# A nanobody against a DUF2849 protein: charges and bare backbone

This site presents two kinds of chemistry. One part sets an aspartate near helical arginines, so a positive group reaching for the acid also approaches like charges. The other is a run of serine, glycine and alanine, with exposed backbone and few side chains to grip. The target is a DUF2849 domain-containing protein from Enhygromyxa salina, possibly one domain of it, and the binder is a 116-residue nanobody. Every complex here is a computer model, and every outcome is predicted from such models, not measured.

Target sequence: MKLWIITGSATESGAPIYLQTNNRWTHKLSAGHPIASEAERQSLLDAAKAQQRKVCDPYWIEVRRAELGHLAPVSLREKIRAEGPTISLVSTPFSSTTPASRPAAASA

Starting nanobody: EVQLVESGGGQVETGGSLRLSCQASGSTSLIELMAWFRQRPGKEREFVATIRIYSGETTYGSSVKGRFTISRDNAKSTVYLQMNSLKPEDTAVYYCYARLFYSFSWGQGTQVTVSS

Structure prediction before any mutation:
């Protein structure tokens, strides 16, 4: 059974975000909303494209339920993207340490 | 790592045009998408335009579609934002953004001011 999740770049920070229910977003892929139908996948992608204040360049990725029921990306690219920069917030260009707006740091 | 430098901001009258540039340096071959965002006074940051580096596919924010054009010069590792028919509502700091395979970077921003 194939599952999907909607992802994109957060408009405020540039960091990866994952669609939850009720047009909410999370930085944790494992807390995202799994989608089991292609029709729902397309409907949610279209809705995400309308949320330009929250997400930039939304797209779907395939996921699976791993051990203990957690969602995990099927592709290595998306696994690395989901796990890489989540430790730190994205920083502003004027000061990489400024707390006000901080894109997540580099890869991995 | 990728560093982004914006240029081309400034003051212009309503109805005028400006062209912003964003030059990328560093690991530019890893860039998958470049984009422009803006933050208007008292408003949240919003997406303006994106370009996918491999396909050239572009998308635009609803408030700028038809007036703004994003383009690229891969030889110079540069993307452009052509802004036409400018309105006072376009006054904002404009930020360049790059998404790489597993990381991302922001430019420092360039101010655009549209006077009536």
């Amino acid at each position: 059974m194939k599952l999907w999740i909607i992802t994109g770049s957060a408009t405020e920070s540039g960091a990866p975000i994952y669609l939850q229910t009720n047009n909410r977003w999370t930085h944790k892929l494992s807390a995202g909303h799994p989608i089991a139908s292609e029709a729902e996948r397309q409907s949610l992608l279209d809705a995400a494209k309308a949320q330009q204040r929250k997400v930039c360049d939304p797209y779907w990725i395939e996921v699976r339920r791993a051990e203990l029921g957690h969602l995990a990306p099927v592709s290595l690219r998306e696994k690395i993207r989901a796990e890489g920069p989540t430790i730190s917030l994205v920083s502003t260009p004027f000061s990489s340490t400024t707390p006000a707006s901080r894109p997540a740091a580099a890869s991995a | 790592e990728v560093q982004l430098v914006e240029s081309g901001g400034g003051q212009v009258e309503t109805g005028g045009s400006l062209r912003l540039s964003c030059q990328a340096s560093g690991s530019t071959s890893l860039i998958e998408l470049m984009a422009w965002f803006r933050q208007r006074p008292g408003k949240e940051r919003e997406f303006v335009a994106t370009i996918r580096i491999y396909s050239g596919e572009t998308t635009y924010g609803s408030s700028v579609k038809g007036r703004f054009t994003i383009s690229r010069d891969n030889a110079k590792s540069t993307v452009y934002l052509q802004m036409n028919s400018l309105k006072p509502e376009d006054t904002a700091v404009y930020y360049c953004y790059a998404r790489l395979f597993y990381s991302f970077s922001w430019g420092q921003g360039t101010q655009v001011t549209v006077s009536s």

Numbering runs sequentially along each chain, without an antibody scheme. At the start, the binder's R52 and R99 form salt bridges with target D57, and its E32 pairs with target R77. In the CDR3 loop, binder Y97 and F104 cover target G14, while F101 and Y102 meet the helix at target R77 and I80. Each mutant is built from, and compared with, the best design so far, called the working design.

## CDR3 and the strands beneath it

With R99N and S103I in place, the binder appears to underperform the working design. Binder R99 bridges to target D57 and hydrogen-bonds to S9, whereas the short, neutral asparagine only grazes target S9 and G14. The binder resettles, bringing I103 against target P85 and F101 against E78 and R81, but Y97 loses its bond to target S9. The new contacts probably cannot repay the lost polar ones.

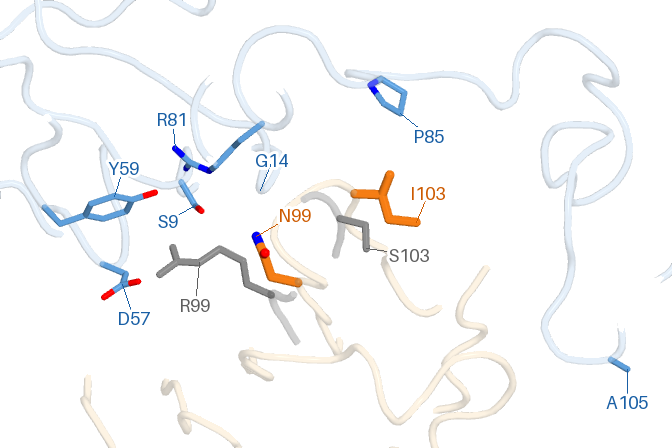
R99N and S103I near target S9, D57 and P85, with old side chains gray, new ones orange and target residues blue. Each close-up shows one of several predicted models, with close polar atoms joined by dashes; some don't hold up in repeat predictions, and the text doesn't count them.

From what the model says, combining Y97H and F104M likely diminishes binding sharply. Both original rings lie over target G14, with Y97 also hydrogen-bonding to target S9 and the G14 backbone. The mutant cannot be placed reliably. A smaller polar ring and a flexible chain may cover this flat patch poorly.

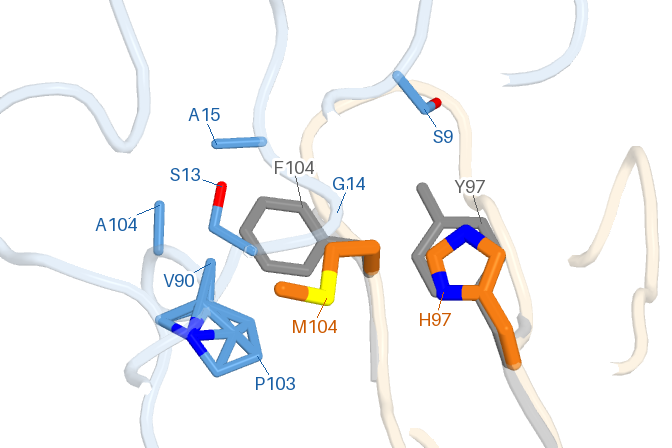
Y97H and F104M, superimposed on the earlier model, near target S9, G14 and A15.

Here is what L33D, R52N and F104D do to this binder: they greatly lower its predicted affinity. No dependable complex emerges. The mutations put an acid where leucine touched target D57, remove a salt bridge to that aspartate, and replace the ring over target G14 and A15 with a charge. Any of these could be costly.

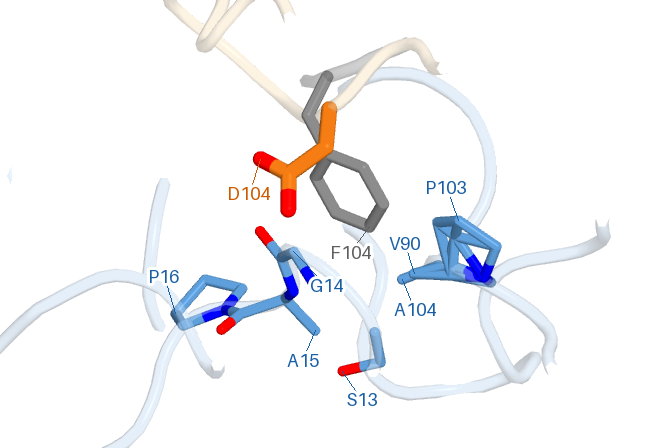
F104D, superimposed on the earlier model, near target S13, G14, A15 and P16.

## Target I80 and the S9–G14 patch

With Y102Q in place, the binder is predicted to outbind the working design. Tyrosine rests against target I80, while glutamine merely brushes I80, G84 and P85. The binder moves, however, and its F104 gains contact with target I87 and S88. The benefit may come from that repositioning, since glutamine itself contributes little contact. Y102Q is carried forward.

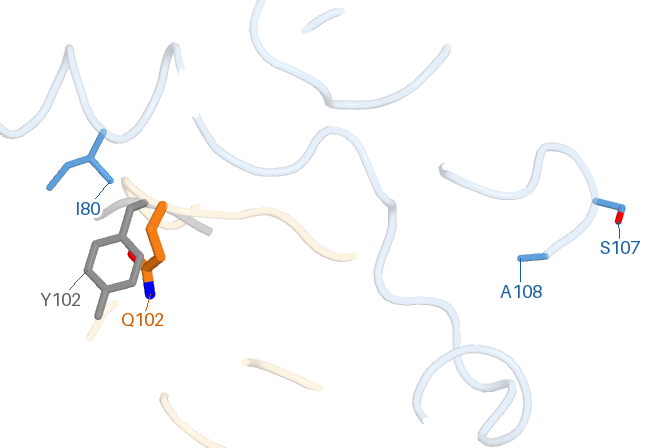
Y102Q beside target I80.

The model suggests that T50S, Y97F and Q102Y together enhance binding greatly. Binder position 50 only skims target C56, before and after. F97 stays against target S9 and G14 without tyrosine's hydrogen bonds, the restored Y102 regains target I80, and F104 leaves target I87 as the binder adjusts. Burying a hydroxyl costs it its water partners, so a plain ring may suit position 97 better, though no mutation is isolated here. This becomes the working design, differing from the start by T50S and Y97F.

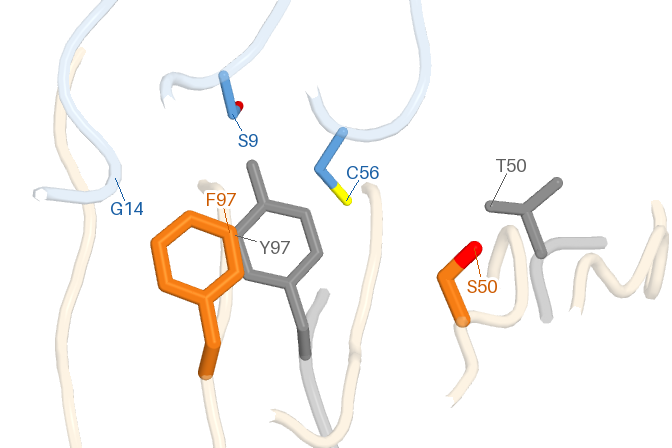
Y97F and T50S with target S9, G14 and C56.

## Around target G14, A15 and D57

F104A does this to the binder: it lowers predicted affinity steeply. Binder F104 covers target G14 and A15 and shares a backbone hydrogen bond with target A105. With alanine, the model finds no convincing arrangement. This single mutation points to the ring itself, which probably supplies the broad surface that these small target residues lack.

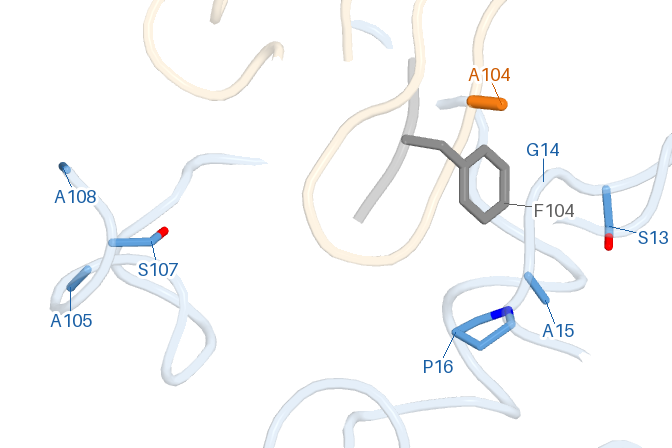
F104A near target G14, A15, P16 and A105.

With L33P and S50G in place, the binder appears to fall far short of the working design. Binder L33 leans on target D57 and S50 lies at the edge of target C56, but the mutant's position is uncertain. Proline restricts the backbone and glycine loosens it, so either might disturb the surface facing these residues.

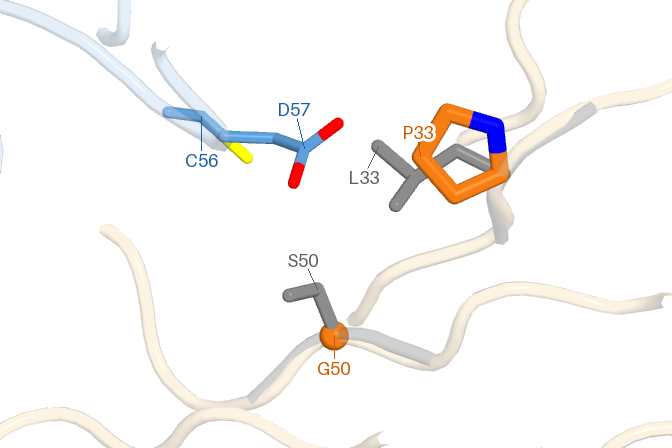
L33P and S50G, superimposed on the earlier model, near target C56 and D57.

According to the model, L33N with F104Q likely weakens binding severely. Polar amides replace the leucine beside target D57 and the ring over G14 and A15, and no trustworthy complex results. Losing the ring may be enough, so this says little about position 33 alone.

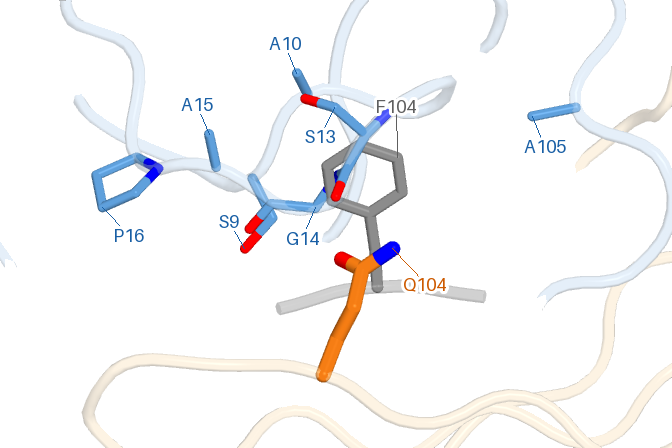
F104Q near target S13, G14, A15 and P16.

Here is the effect of T59R, F97Y and Y102F: predicted affinity drops a long way. The binder shifts, and position 59, formerly just within reach of target Q52, now presses a positive charge against target K49. Y97 recovers its hydrogen bonds to target S9 and G14, and F102 keeps the contact with target I80. Repulsion or the returning hydroxyl could be responsible. Either way, regaining hydrogen bonds does not guarantee a better design.

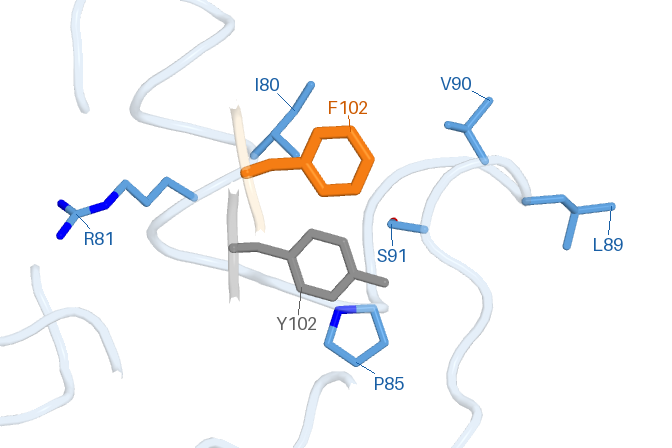
Y102F near target I80, R81 and P85.

Carrying R52Q and F104L, the binder is expected to underperform the working design by a wide margin. Its placement is unresolved. Glutamine lacks the charge that paired with target D57, and leucine, though nonpolar, offers no flat face to target G14 and A15. Their separate costs are unknown.

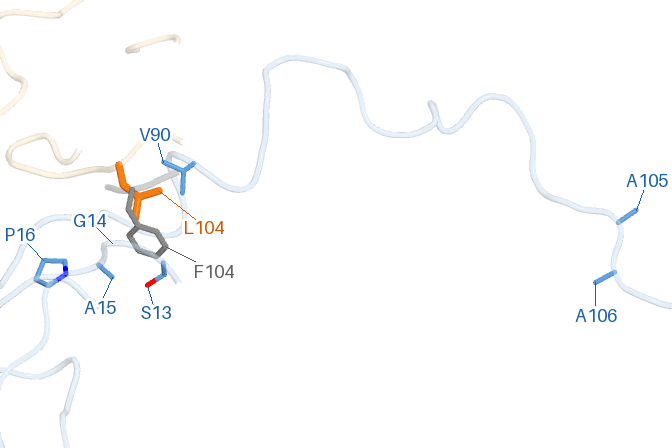
F104L near target G14, A15 and P16.

From what the model says, F104G likely diminishes binding drastically. The side chain covering target G14 and A15 is gone, and again no reliable complex forms. Glycine, like alanine, retains the backbone groups that could bond to target A105, so those alone seem insufficient.

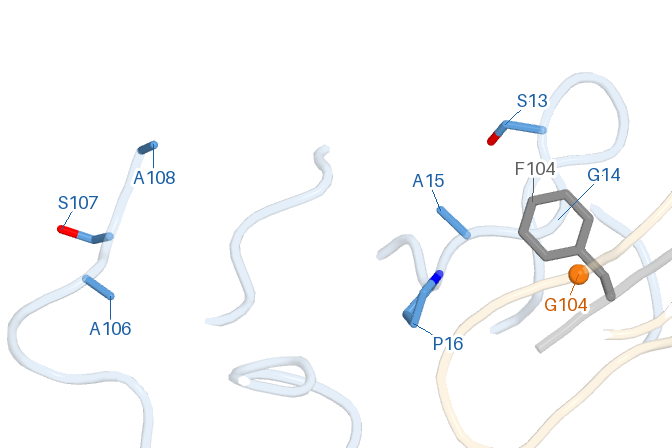
F104G near target S13, G14, A15 and P16.

Here is what R99K does: it lowers the computed affinity a great deal. Lysine keeps the salt bridge to target D57 but loses arginine's hydrogen bond to S9 and its close fit against D57. As the binder moves, its F97 leaves target S9 and its R40 approaches the like charge of target R53. Charge alone seems inadequate, probably because arginine's broad guanidinium group can engage both target residues at once.

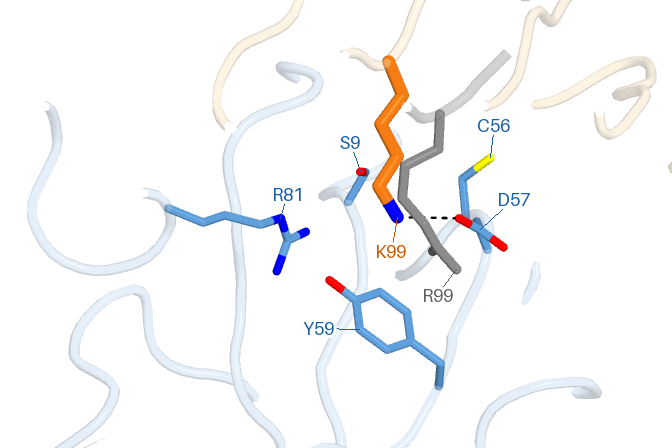
R99K with target S9, D57 and R81.

With R52W, F97Q and Y102Q in place, the binder appears far weaker than the working design. The mutations remove a salt bridge to target D57 and the rings against target G14 and I80, and the model cannot settle on a complex. Because Y102Q helped in an earlier background, the other two are the likelier causes.

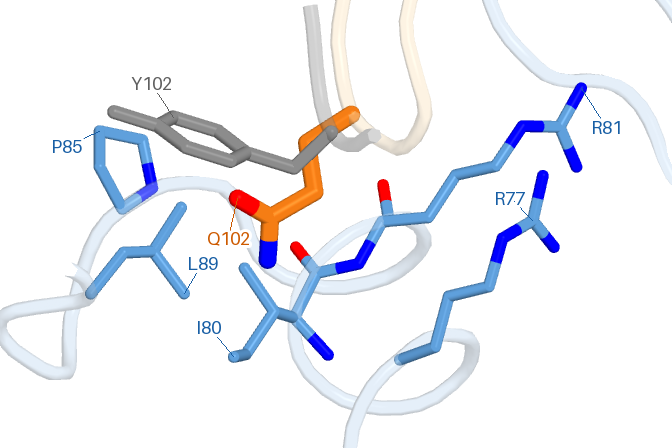
Y102Q, superimposed on the earlier model, near target R77, I80 and R81.

## Target S13 to P16

The model indicates that F104W with S105F likely enhances binding. The binder repositions, and W104 covers target G14 and A15, extends to P16 and hydrogen-bonds to the S13 backbone. It no longer has phenylalanine's backbone bond to target A105. Binder S105 only grazed that residue, and F105 has no lasting contact. Tryptophan's larger ring and NH donor make it the plausible source of the gain, although it is not tested alone. Both mutations join the working design.

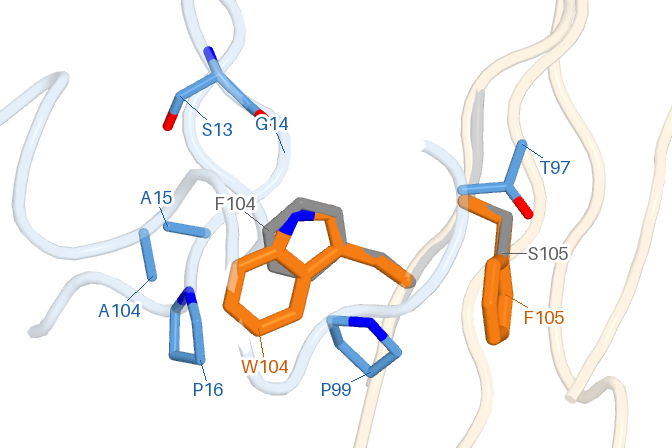
F104W and S105F, with the old binder superimposed on the new model, near target S13, G14, A15 and P16.

## The helix at R77 and its surroundings

Together, L33I, T59Y and F101W have this effect: they cut predicted affinity heavily. I33 still touches target D57, and Y59 loses threonine's faint contact with target Q52. In the shifted complex, W101 keeps contact with target R77 and adds a hydrogen bond involving backbone, but leaves I80. These modest changes do not explain so large a loss.

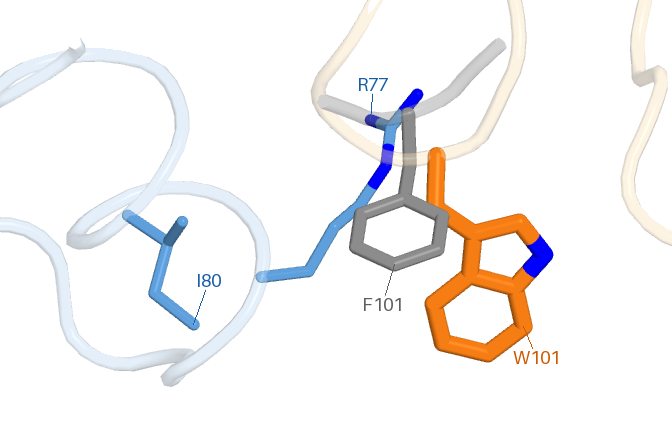
F101W beside target R77 and I80.

With R52H and R99Y in place, the binder is predicted to trail the working design badly. Both arginines that pair with target D57 give way to largely neutral rings, and no credible complex remains. Removing R99 should ease repulsion from target R77 and R81, but the lost salt bridges probably matter much more.

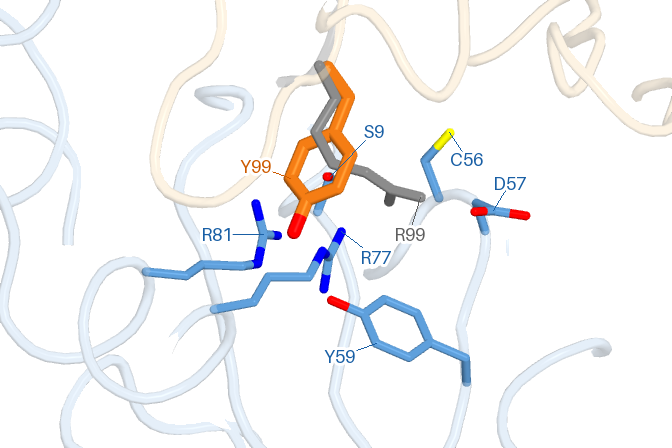
R99Y, superimposed on the earlier model, near target S9, D57, R77 and R81.

From what the model says, F101I with S103G likely has little effect on binding. The binder adjusts, with I101 keeping contact with target R77 but giving up I80, and position 103 has no persistent partner either way. A nonpolar side chain against R77 may suffice without a ring. The working design is kept.

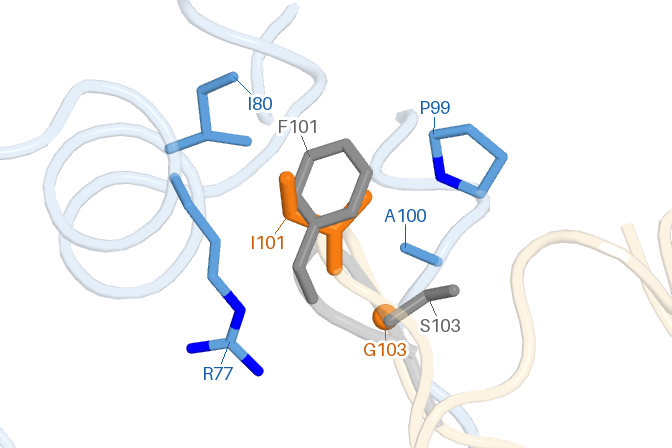
F101I and S103G near target R77 and I80.

Here is what S103A and F105I do: they leave predicted affinity about the same. The binder moves, but neither position holds a steady target contact before or after, which fits their tolerance. The working design is again retained.

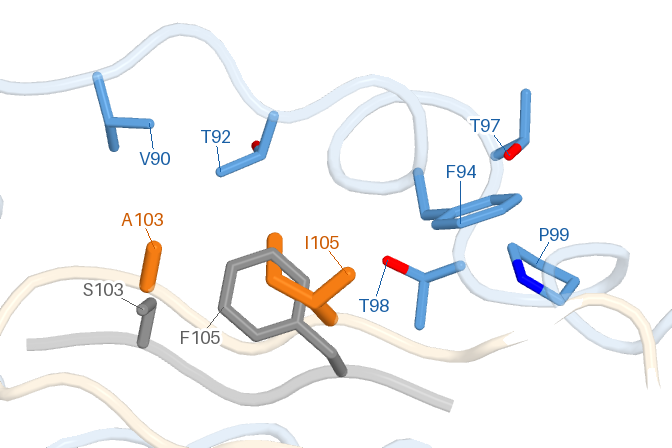
S103A and F105I near target V90, T92 and F94.

## The interface as a whole

The best design carries T50S, Y97F, F104W and S105F. It is predicted to bind far better than the start, and its interface is modelled with confidence.

Final nanobody: EVQLVESGGGQVETGGSLRLSCQASGSTSLIELMAWFRQRPGKEREFVASIRIYSGETTYGSSVKGRFTISRDNAKSTVYLQMNSLKPEDTAVYYCFARLFYSWFWGQGTQVTVSS

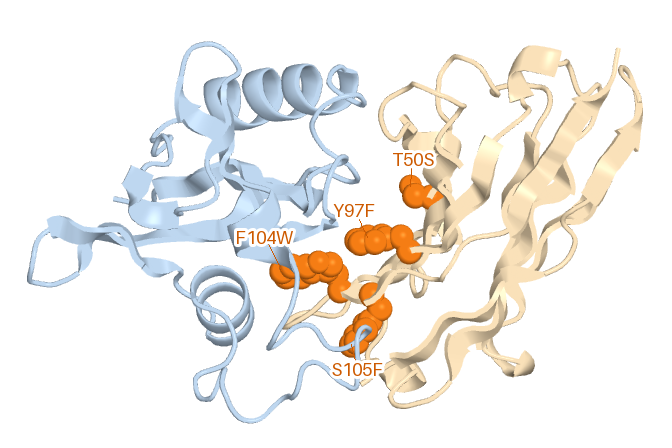
The final complex, with the target pale blue, the binder pale orange and side chains that differ from the start as orange spheres.

The predictions favor broad rings over the target's small residues: phenylalanine at binder position 97 against S9 and G14, and tryptophan at 104 across S13 to P16. At target D57 they favor arginine at binder position 99, where even lysine falls short. Binder R52 and L33 also look worth keeping, though neither is changed alone. In the final model, binder F37 and F47 add contact around target C56, Y60 bonds to target Q52, W106 bonds to target S13, and E32 pairs with target R77. These supporting positions go untested.

There is more latitude at binder position 101, which accepts phenylalanine or isoleucine against the helix, and at 103 and 105. The predictions argue most clearly against shrinking position 104 or replacing R99. More tentatively, they discourage polar side chains over target G14, an acid beside target D57 and a positive charge next to target K49.